# Editing a nanobody against an archaeal Smr domain-containing protein

The nanobody covered a surface of an archaeal Smr domain-containing protein where the lysine-rich N-terminal strand lies beside the end of a helix and the following loop. This surface mixes exposed charges with hydrophobic side chains.

Target sequence: MRVKKIKTNCGDFLKLDLHFLSVWQAKEKIRQHLKIAKEFRLSGLYLIHGFNNGNKIKTYIRGGSLENSLRDRGIKSNILPVKGNPGTSGILFLPSNEYCLSEI

Starting nanobody: QVQLVESGGGLVQAGGSLRLSCTASGRTIRIDDAAWFRQAPGKERDRVSAIKVESGETWYHDSVKGRFTISRDNAKNTVYLQMNSLKPEDTAVYYCAALVSDVDDPDDGTAYWGQGTQVTVSS

Computed backbone of the complex, before any changes:
């Protein structure tokens, strides 16, 4: 799986392409790369999951399960939409820039 | 194929020094960010030091400040950890980790971990 460091107005992120993975595979990739991003003091992750109806990865990311996992691990973050990109969501580590707290 | 290779570990008496090296080998790549981690038996892997290669900005864990120095040699694709005034509690396997990018495509990068090198500090 290709992992790409990207620069944004909200800092540097690791971009993960999660297309066509099982939910279990996506969870593992997210977990691994959260650790890397925290260790390198990046601003978070971009998670490419796609927009299709019934998308189980999008549901995991946006439906509360990922938020619960992050909270249980003590990772202070927001799960956010990416402006203009409904097939991608962001995990933004906190504290962060005020302009980034609701959309990235 | 990219690999990170650590070297410079070994056995040293308390108060001694070691210099660890982490070299990215393989096709043309650039280290963007690097960090040294260590893991003692029965403990989690902890971050010891980090450097942003482009800016030179560094970070040190409080337990090593003033004793350890991270540095880089961009021409050699190498990051160093100079460890001075070593203590028995510094005993651990030391791991290098790096975010790297392709020199020809800076947006095409990823993260790598080294296999680790043992540092043992005897009293």
């Amino acid at each position: 799986m290709r992992v790409k460091k990207i620069k944004t107005n909200c800092g540097d992120f690791l971009k993960l392409d999660l297309h066509f993975l099982s939910v279990w595979q996506a969870k593992e990739k997210i977990r691994q790369h959260l650790k890397i991003a925290k260790e390198f003091r990046l601003s978070g992750l971009y998670l490419i999951h796609g927009f299709n109806n019934g998308n189980k990865i999008k549901t995991y990311i946006r439906g509360g399960s990922l938020e619960n996992s992050l909270r249980d691990r003590g990772i202070k973050s927001n799960i956010l939409p990416v402006k203009g990109n409904p097939g991608t969501s962001g995990i933004l580590f906190l504290p962060s820039n005020e302009y980034c707290l609701s959309e990235i | 194929q990219v690999q990170l290779v650590e070297s410079g570990g070994g056995l040293v008496q308390a108060g001694g020094s070691l210099r660890l090296s982490c070299t990215a080998s393989g096709r043309t790549i650039r280290i963007d960010d690097a960090a040294w981690f260590r893991q003692a038996p029965g403990k989690e892997r902890d971050r010891v030091s980090a450097i942003k290669v482009e800016s030179g900005e560094t970070w040190y864990h409080d337990s090593v400040k003033g004793r350890f120095t991270i540095s880089r040699d961009n021409a050699k694709n190498t990051v160093y950890l100079q460890m001075n005034s070593l203590k028995p509690e510094d005993t651990a396997v030391y791991y290098c980790a790096a975010l790297v990018s392709d020199v020809d495509d800076p947006d095409d990068g990823t993260a790598y971990w080294g296999q680790g090198t043992q540092v043992t500090v005897s009293s």

Numbering is sequential along each chain rather than following an antibody scheme. Initially, the binder's Ala35, Ala97 and Leu99 gathered around target Phe40, while its framework met target Glu39 and Arg41.

All structures were modelled, and whether an edit strengthened, weakened or maintained binding was computed rather than measured. Each round edited the nanobody and was compared with its parent, the best design up to that point.

## Round 1: alanine 97 to glycine and aspartate 108 to tyrosine

Changing alanine 97 to glycine and aspartate 108 to tyrosine, both in CDR3, gave a far better predicted binder, which became the parent. Asp108 had only grazed target Lys4, whereas Tyr108 lay against Arg2 and Lys4, whose long side chains offer an aromatic ring a good surface. Gly97 gave up most of the contact with target Phe40. The pose shifted, and binder Arg45 gained a salt bridge to target Glu39. This round alone could not divide the credit.

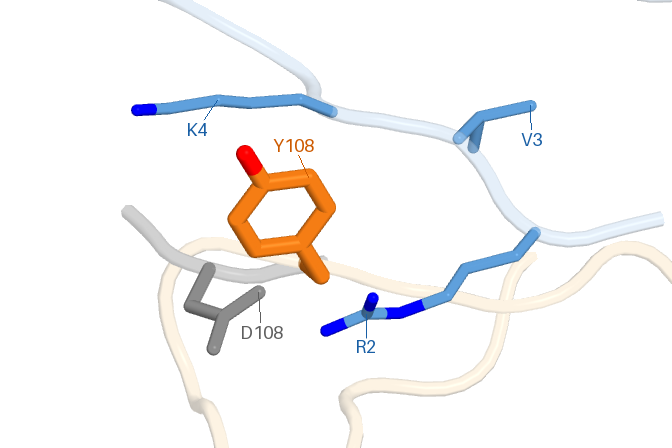
Aspartate 108 to tyrosine beside target Arg2, Val3 and Lys4, with the old side chain gray, the new one orange and target residues blue. Only one of the repeated predictions is pictured each time, with dashes for its possible hydrogen bonds; a bond that most other predictions lack is treated as absent in the text.

## Round 2: aspartate 33 to asparagine

Aspartate 33 to asparagine, in CDR1, produced a better predicted binder and was carried forward. The amide stayed against target Phe40 and lost the salt bridge to Lys5, which binder Asp32 took over. A neutral group may suit this hydrophobic neighbor better when another residue can pair with the lysine.

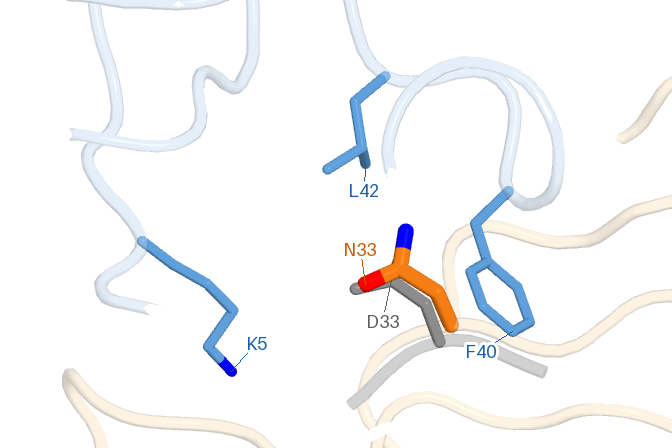
Aspartate 33 to asparagine near target Lys5, Phe40 and Leu42.

## Round 3: threonine 110 to methionine

With threonine 110 to methionine in CDR3, the design was a poorer predicted binder and was set aside. Methionine packed against target Met1 and Arg2, which threonine had only brushed, and binder Asp105 lost its salt bridge to Arg2. The extra packing at the chain end apparently did not compensate for losing the small polar residue.

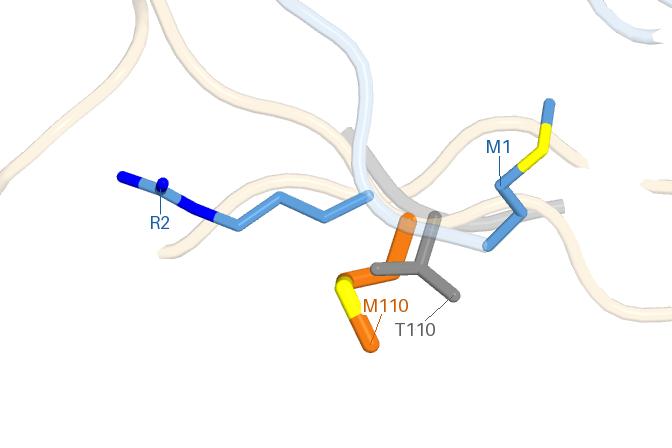
Threonine 110 to methionine beside target Met1 and Arg2.

## Round 4: leucine 99 to phenylalanine and aspartate 107 to tryptophan

Leucine 99 to phenylalanine with aspartate 107 to tryptophan, both in CDR3, made a poorer predicted binder, and neither was kept. Leu99 had rested on target Phe40, and Phe99 also reached Val3, Lys5, Leu14 and Leu42. Trp107 lost the aspartate's packing on target Lys4 and its backbone hydrogen bond with Lys5. Binder Asn33, Ala50 and Ala111 also lost contacts, suggesting that one or both rings disturbed the fit.

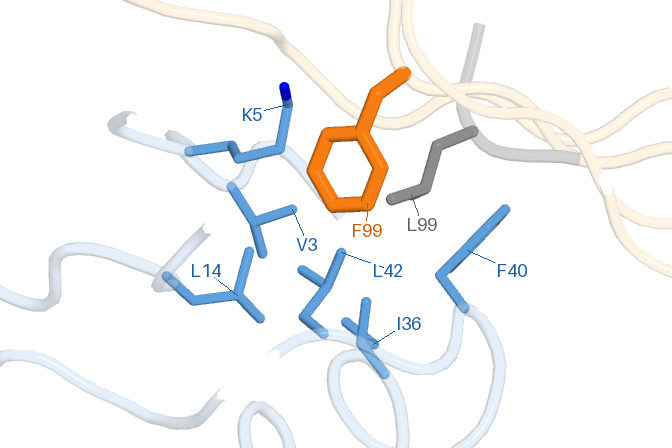
Leucine 99 to phenylalanine among target Val3, Lys5, Leu14, Ile36, Phe40 and Leu42.

## Round 5: leucine 99 to glutamate

Leucine 99 to glutamate yielded a far poorer predicted binder and was discarded. Where leucine had packed against target Phe40, no contacts could be assigned because the complex could not be modelled reliably. Burying a carboxylate in this hydrophobic patch was probably too costly.

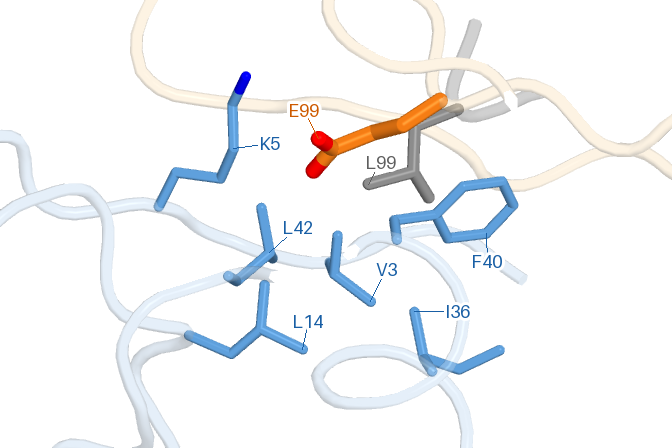
Leucine 99 to glutamate near target Val3, Leu14, Ile36, Phe40 and Leu42.

## Round 6: proline 106 to phenylalanine and tyrosine 108 to tryptophan

Combining proline 106 to phenylalanine with tyrosine 108 to tryptophan in CDR3 gave a far poorer predicted binder, so the parent stood. Phe106 lost the proline's faint contact with target Lys5, and Trp108 held target Lys4 but not Arg2. The backbone hydrogen bond from binder Asp107 to Lys5 disappeared. Either removing the rigid proline or enlarging the ring could have displaced the loop.

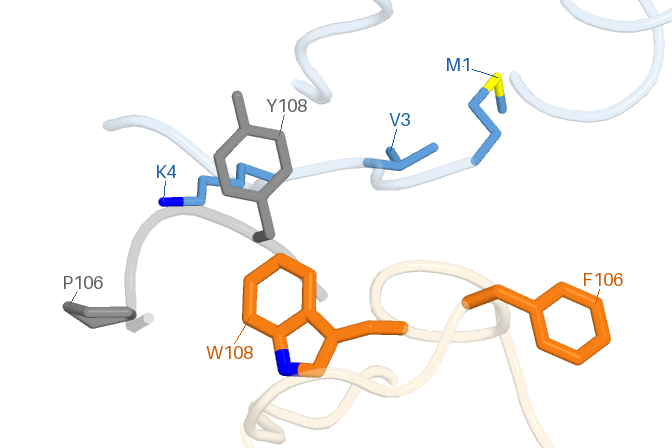
Tyrosine 108 to tryptophan and proline 106 to phenylalanine near target Met1, Val3 and Lys4, with the old binder laid onto the new pose.

## Round 7: threonine 110 to valine

Threonine 110 to valine was a far poorer predicted binder and was dropped. Valine lost even the light contact with target Met1 and Arg2. Despite some new contacts elsewhere, binder Asp105 lost its salt bridge and Asp107 its backbone hydrogen bond. Valine resembles threonine in shape and, like methionine, lacks the hydroxyl, so that group may have helped position CDR3.

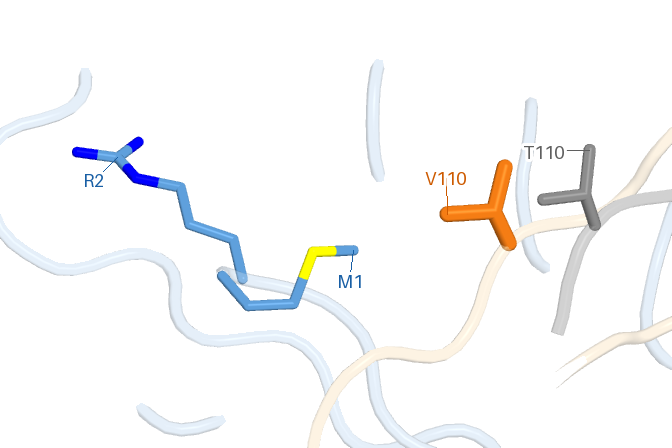
Threonine 110 to valine beside target Met1 and Arg2.

## Round 8: alanine 34 to glutamate

Alanine 34 to glutamate, in CDR1, gave a comparable predicted binder and was not adopted. Both residues only skimmed target Phe40, so the charge probably stayed clear of the hydrophobic patch. Binder Ser101 gained a hydrogen bond to target Lys5, while Asp105 lost its bridge to Arg2 and Trp113 its packing on Phe40.

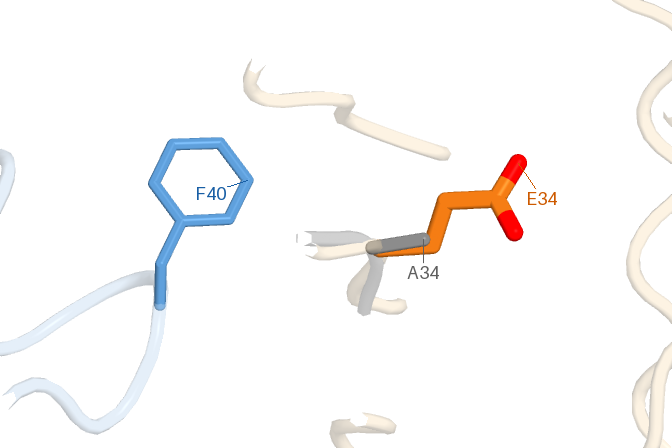
Alanine 34 to glutamate near target Phe40.

## Round 9: alanine 34 to tryptophan and leucine 99 to tyrosine

A far poorer predicted binder resulted from alanine 34 to tryptophan with leucine 99 to tyrosine, and both were rejected. Trp34 remained marginal to target Phe40. Tyr99 kept the Phe40 contact, added target Val3, Lys5 and Leu14, and hydrogen-bonded to the Val3 backbone. These gains did not explain the decline, although either large ring might have strained the nanobody.

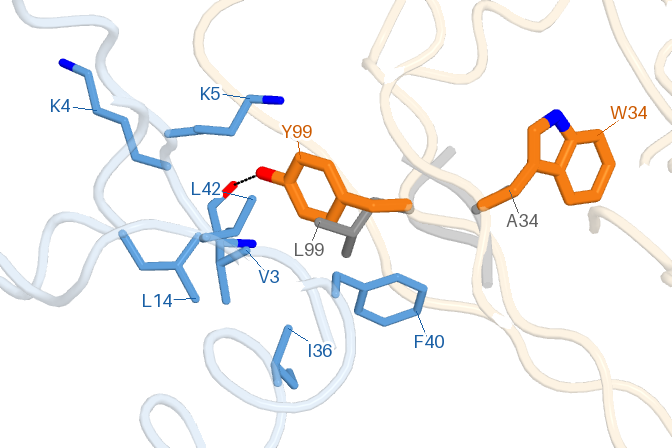
Leucine 99 to tyrosine and alanine 34 to tryptophan near target Val3, Lys5, Leu14 and Phe40.

## Round 10: aspartate 105 to asparagine and aspartate 107 to glutamate

After aspartate 105 to asparagine and aspartate 107 to glutamate, the design was about as good a predicted binder as the parent, which was retained. Asn105 lost the salt bridge to target Arg2. Glu107 stopped packing on target Lys4 but preserved the backbone hydrogen bond with Lys5. The bridge thus seemed dispensable and was unlikely to explain the earlier declines alone.

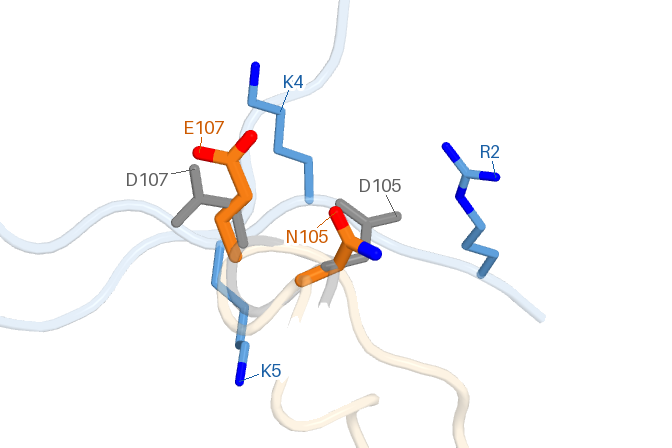
Aspartate 107 to glutamate and aspartate 105 to asparagine near target Arg2, Lys4 and Lys5.

## Round 11: tyrosine 108 to leucine

Tyrosine 108 to leucine made a poorer predicted binder and was not kept. Leucine touched target Lys4 but no longer Arg2, which also lost its bridge to binder Asp105. A shorter aliphatic side chain apparently could not span both basic residues as the ring had.

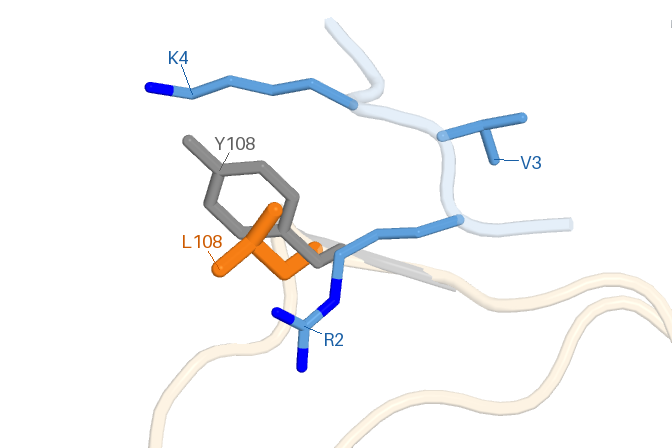
Tyrosine 108 to leucine beside target Arg2, Val3 and Lys4.

## Round 12: glycine 109 to valine

Glycine 109 to valine, in CDR3, made a better predicted binder, which became the parent. Valine preserved the backbone hydrogen bond with target Val3 and added packing on Lys5. Binder Tyr108 now also reached target Val3, and Leu99 reached Leu42. Valine favors an extended backbone, so it may have steadied the pairing with the target strand.

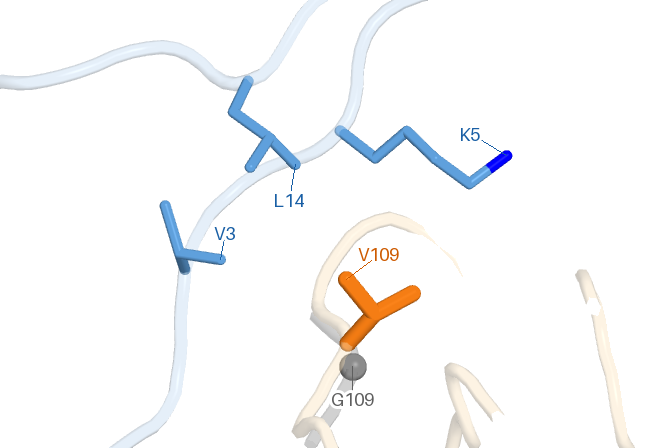
Glycine 109 to valine near target Val3, Lys5 and Leu14.

## Round 13: glycine 97 to alanine

Reverting glycine 97 to alanine gave an essentially equivalent predicted binder, and glycine stayed. The methyl group regained packing on target Phe40, while binder Asn33 and Ala35 lost theirs. Either small residue appeared acceptable, pointing to Tyr108 as the main source of the first round's gain.

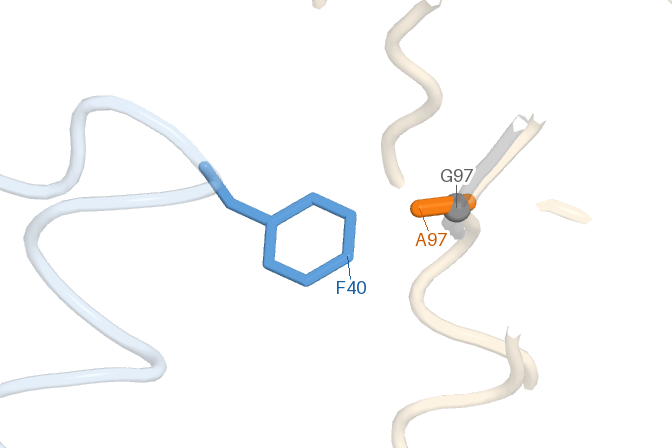
Glycine 97 to alanine beside target Phe40.

## Round 14: tyrosine 108 to aspartate

Reverting tyrosine 108 to aspartate left a far poorer predicted binder, which was discarded. Aspartate contacted target Arg2 and formed a salt bridge with it, while binder Asp105 lost its own. The ring's packing on target Val3 and Lys4 vanished. This isolated the tyrosine's contribution and suggested that covering the strand mattered more than matching its charge.

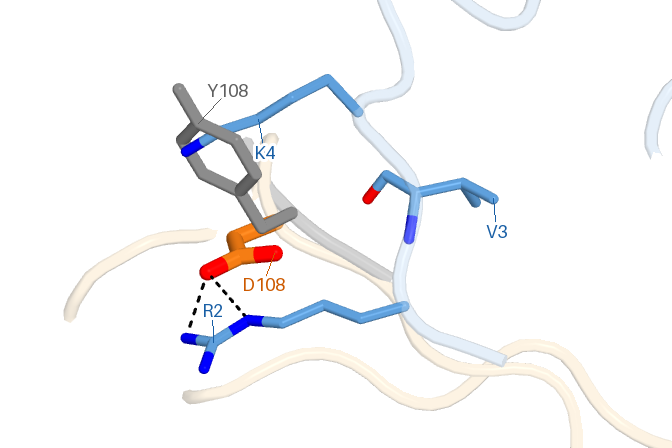
Tyrosine 108 to aspartate beside target Arg2, Val3 and Lys4.

## Round 15: aspartate 107 to glycine

Aspartate 107 to glycine was neither a better nor a poorer predicted binder, and the parent remained. Packing on target Lys4 was lost, but the backbone hydrogen bond with Lys5 survived. As with glutamate, the position appeared to contribute mainly through its backbone.

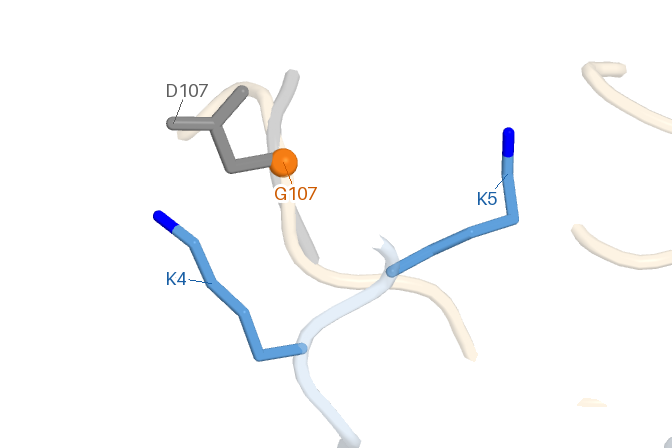
Aspartate 107 to glycine beside target Lys4 and Lys5.

## Round 16: glutamate 57 to aspartate and aspartate 107 to glycine

Pairing glutamate 57 to aspartate, in CDR2, with aspartate 107 to glycine gave a predicted binder on a par with the parent, and neither edit was adopted. Gly107 again kept only its backbone bond. Asp57 formed a salt bridge with target Arg41, where glutamate had made no stable contact. Since Gly107 alone had been neutral, this bridge seemed to add little, perhaps because water competed for the charges.

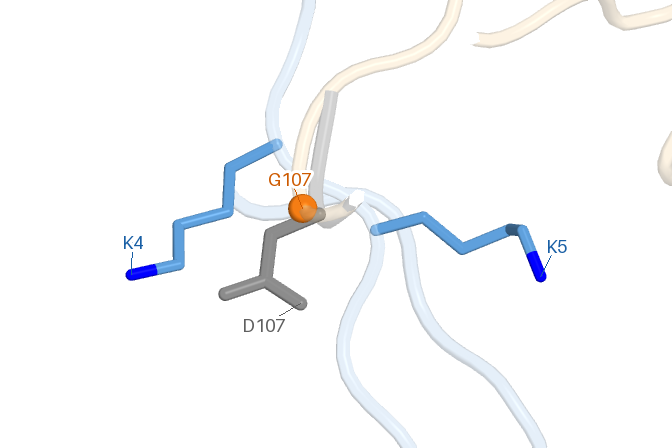
Aspartate 107 to glycine near target Lys4 and Lys5.

## Round 17: tyrosine 108 to arginine

Tyrosine 108 to arginine produced a poorer predicted binder and was set aside. Arginine touched target Arg2 but gave up Val3 and Lys4, and it placed two positive charges close together. Reduced coverage and repulsion probably both contributed.

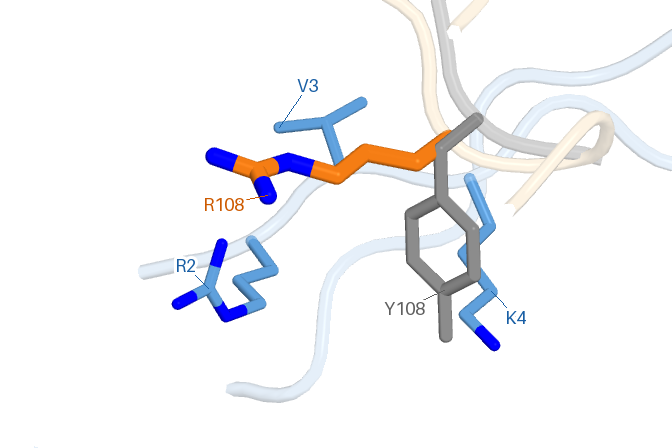
Tyrosine 108 to arginine beside target Arg2, Val3 and Lys4.

## The final design and the target's preferences

The best design came from round 12 and was a far better predicted binder than the start, with a confidently modelled interface. It carried aspartate 33 to asparagine, alanine 97 to glycine, aspartate 108 to tyrosine and glycine 109 to valine.

Final nanobody: QVQLVESGGGLVQAGGSLRLSCTASGRTIRIDNAAWFRQAPGKERDRVSAIKVESGETWYHDSVKGRFTISRDNAKNTVYLQMNSLKPEDTAVYYCGALVSDVDDPDYVTAYWGQGTQVTVSS

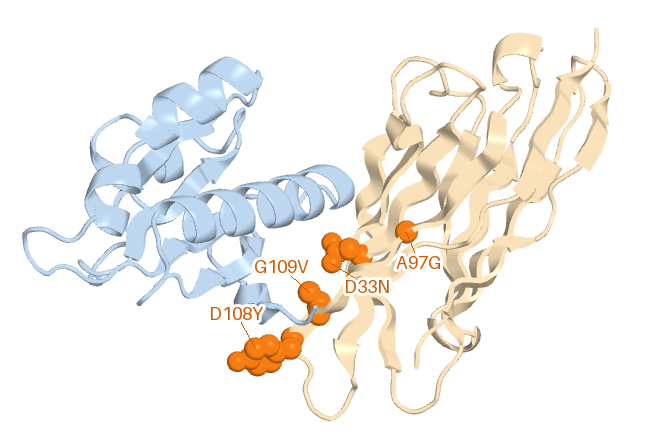
The final complex, with the target pale blue, the binder pale orange and side chains that differ from the start as orange spheres.

Along the target's N-terminal strand, the predictions favored backbone hydrogen bonds from binder positions 107 and 109, with tyrosine at 108 covering target Arg2, Val3 and Lys4, and valine at 109 against Lys5. Around target Phe40, they favored leucine at binder position 99, neutral asparagine at 33 and glycine or alanine at 97. Binder Asp32 paired with target Lys5, and framework Phe37, Arg45 and Arg47 held the helix end around target Glu39, although these four binder residues were never varied.

The predictions disfavored a carboxylate at binder position 99, leucine or charged residues at 108, and hydrophobic replacements for Thr110. Larger aromatics at 34, 99, 106, 107 and 108 appeared only in paired edits, all poorer predicted binders, so none could be blamed individually. Despite the target's positive charge, salt bridges to its Arg2 and Arg41 counted for little, and the predictions favored close packing along the strand with the backbone pairing intact.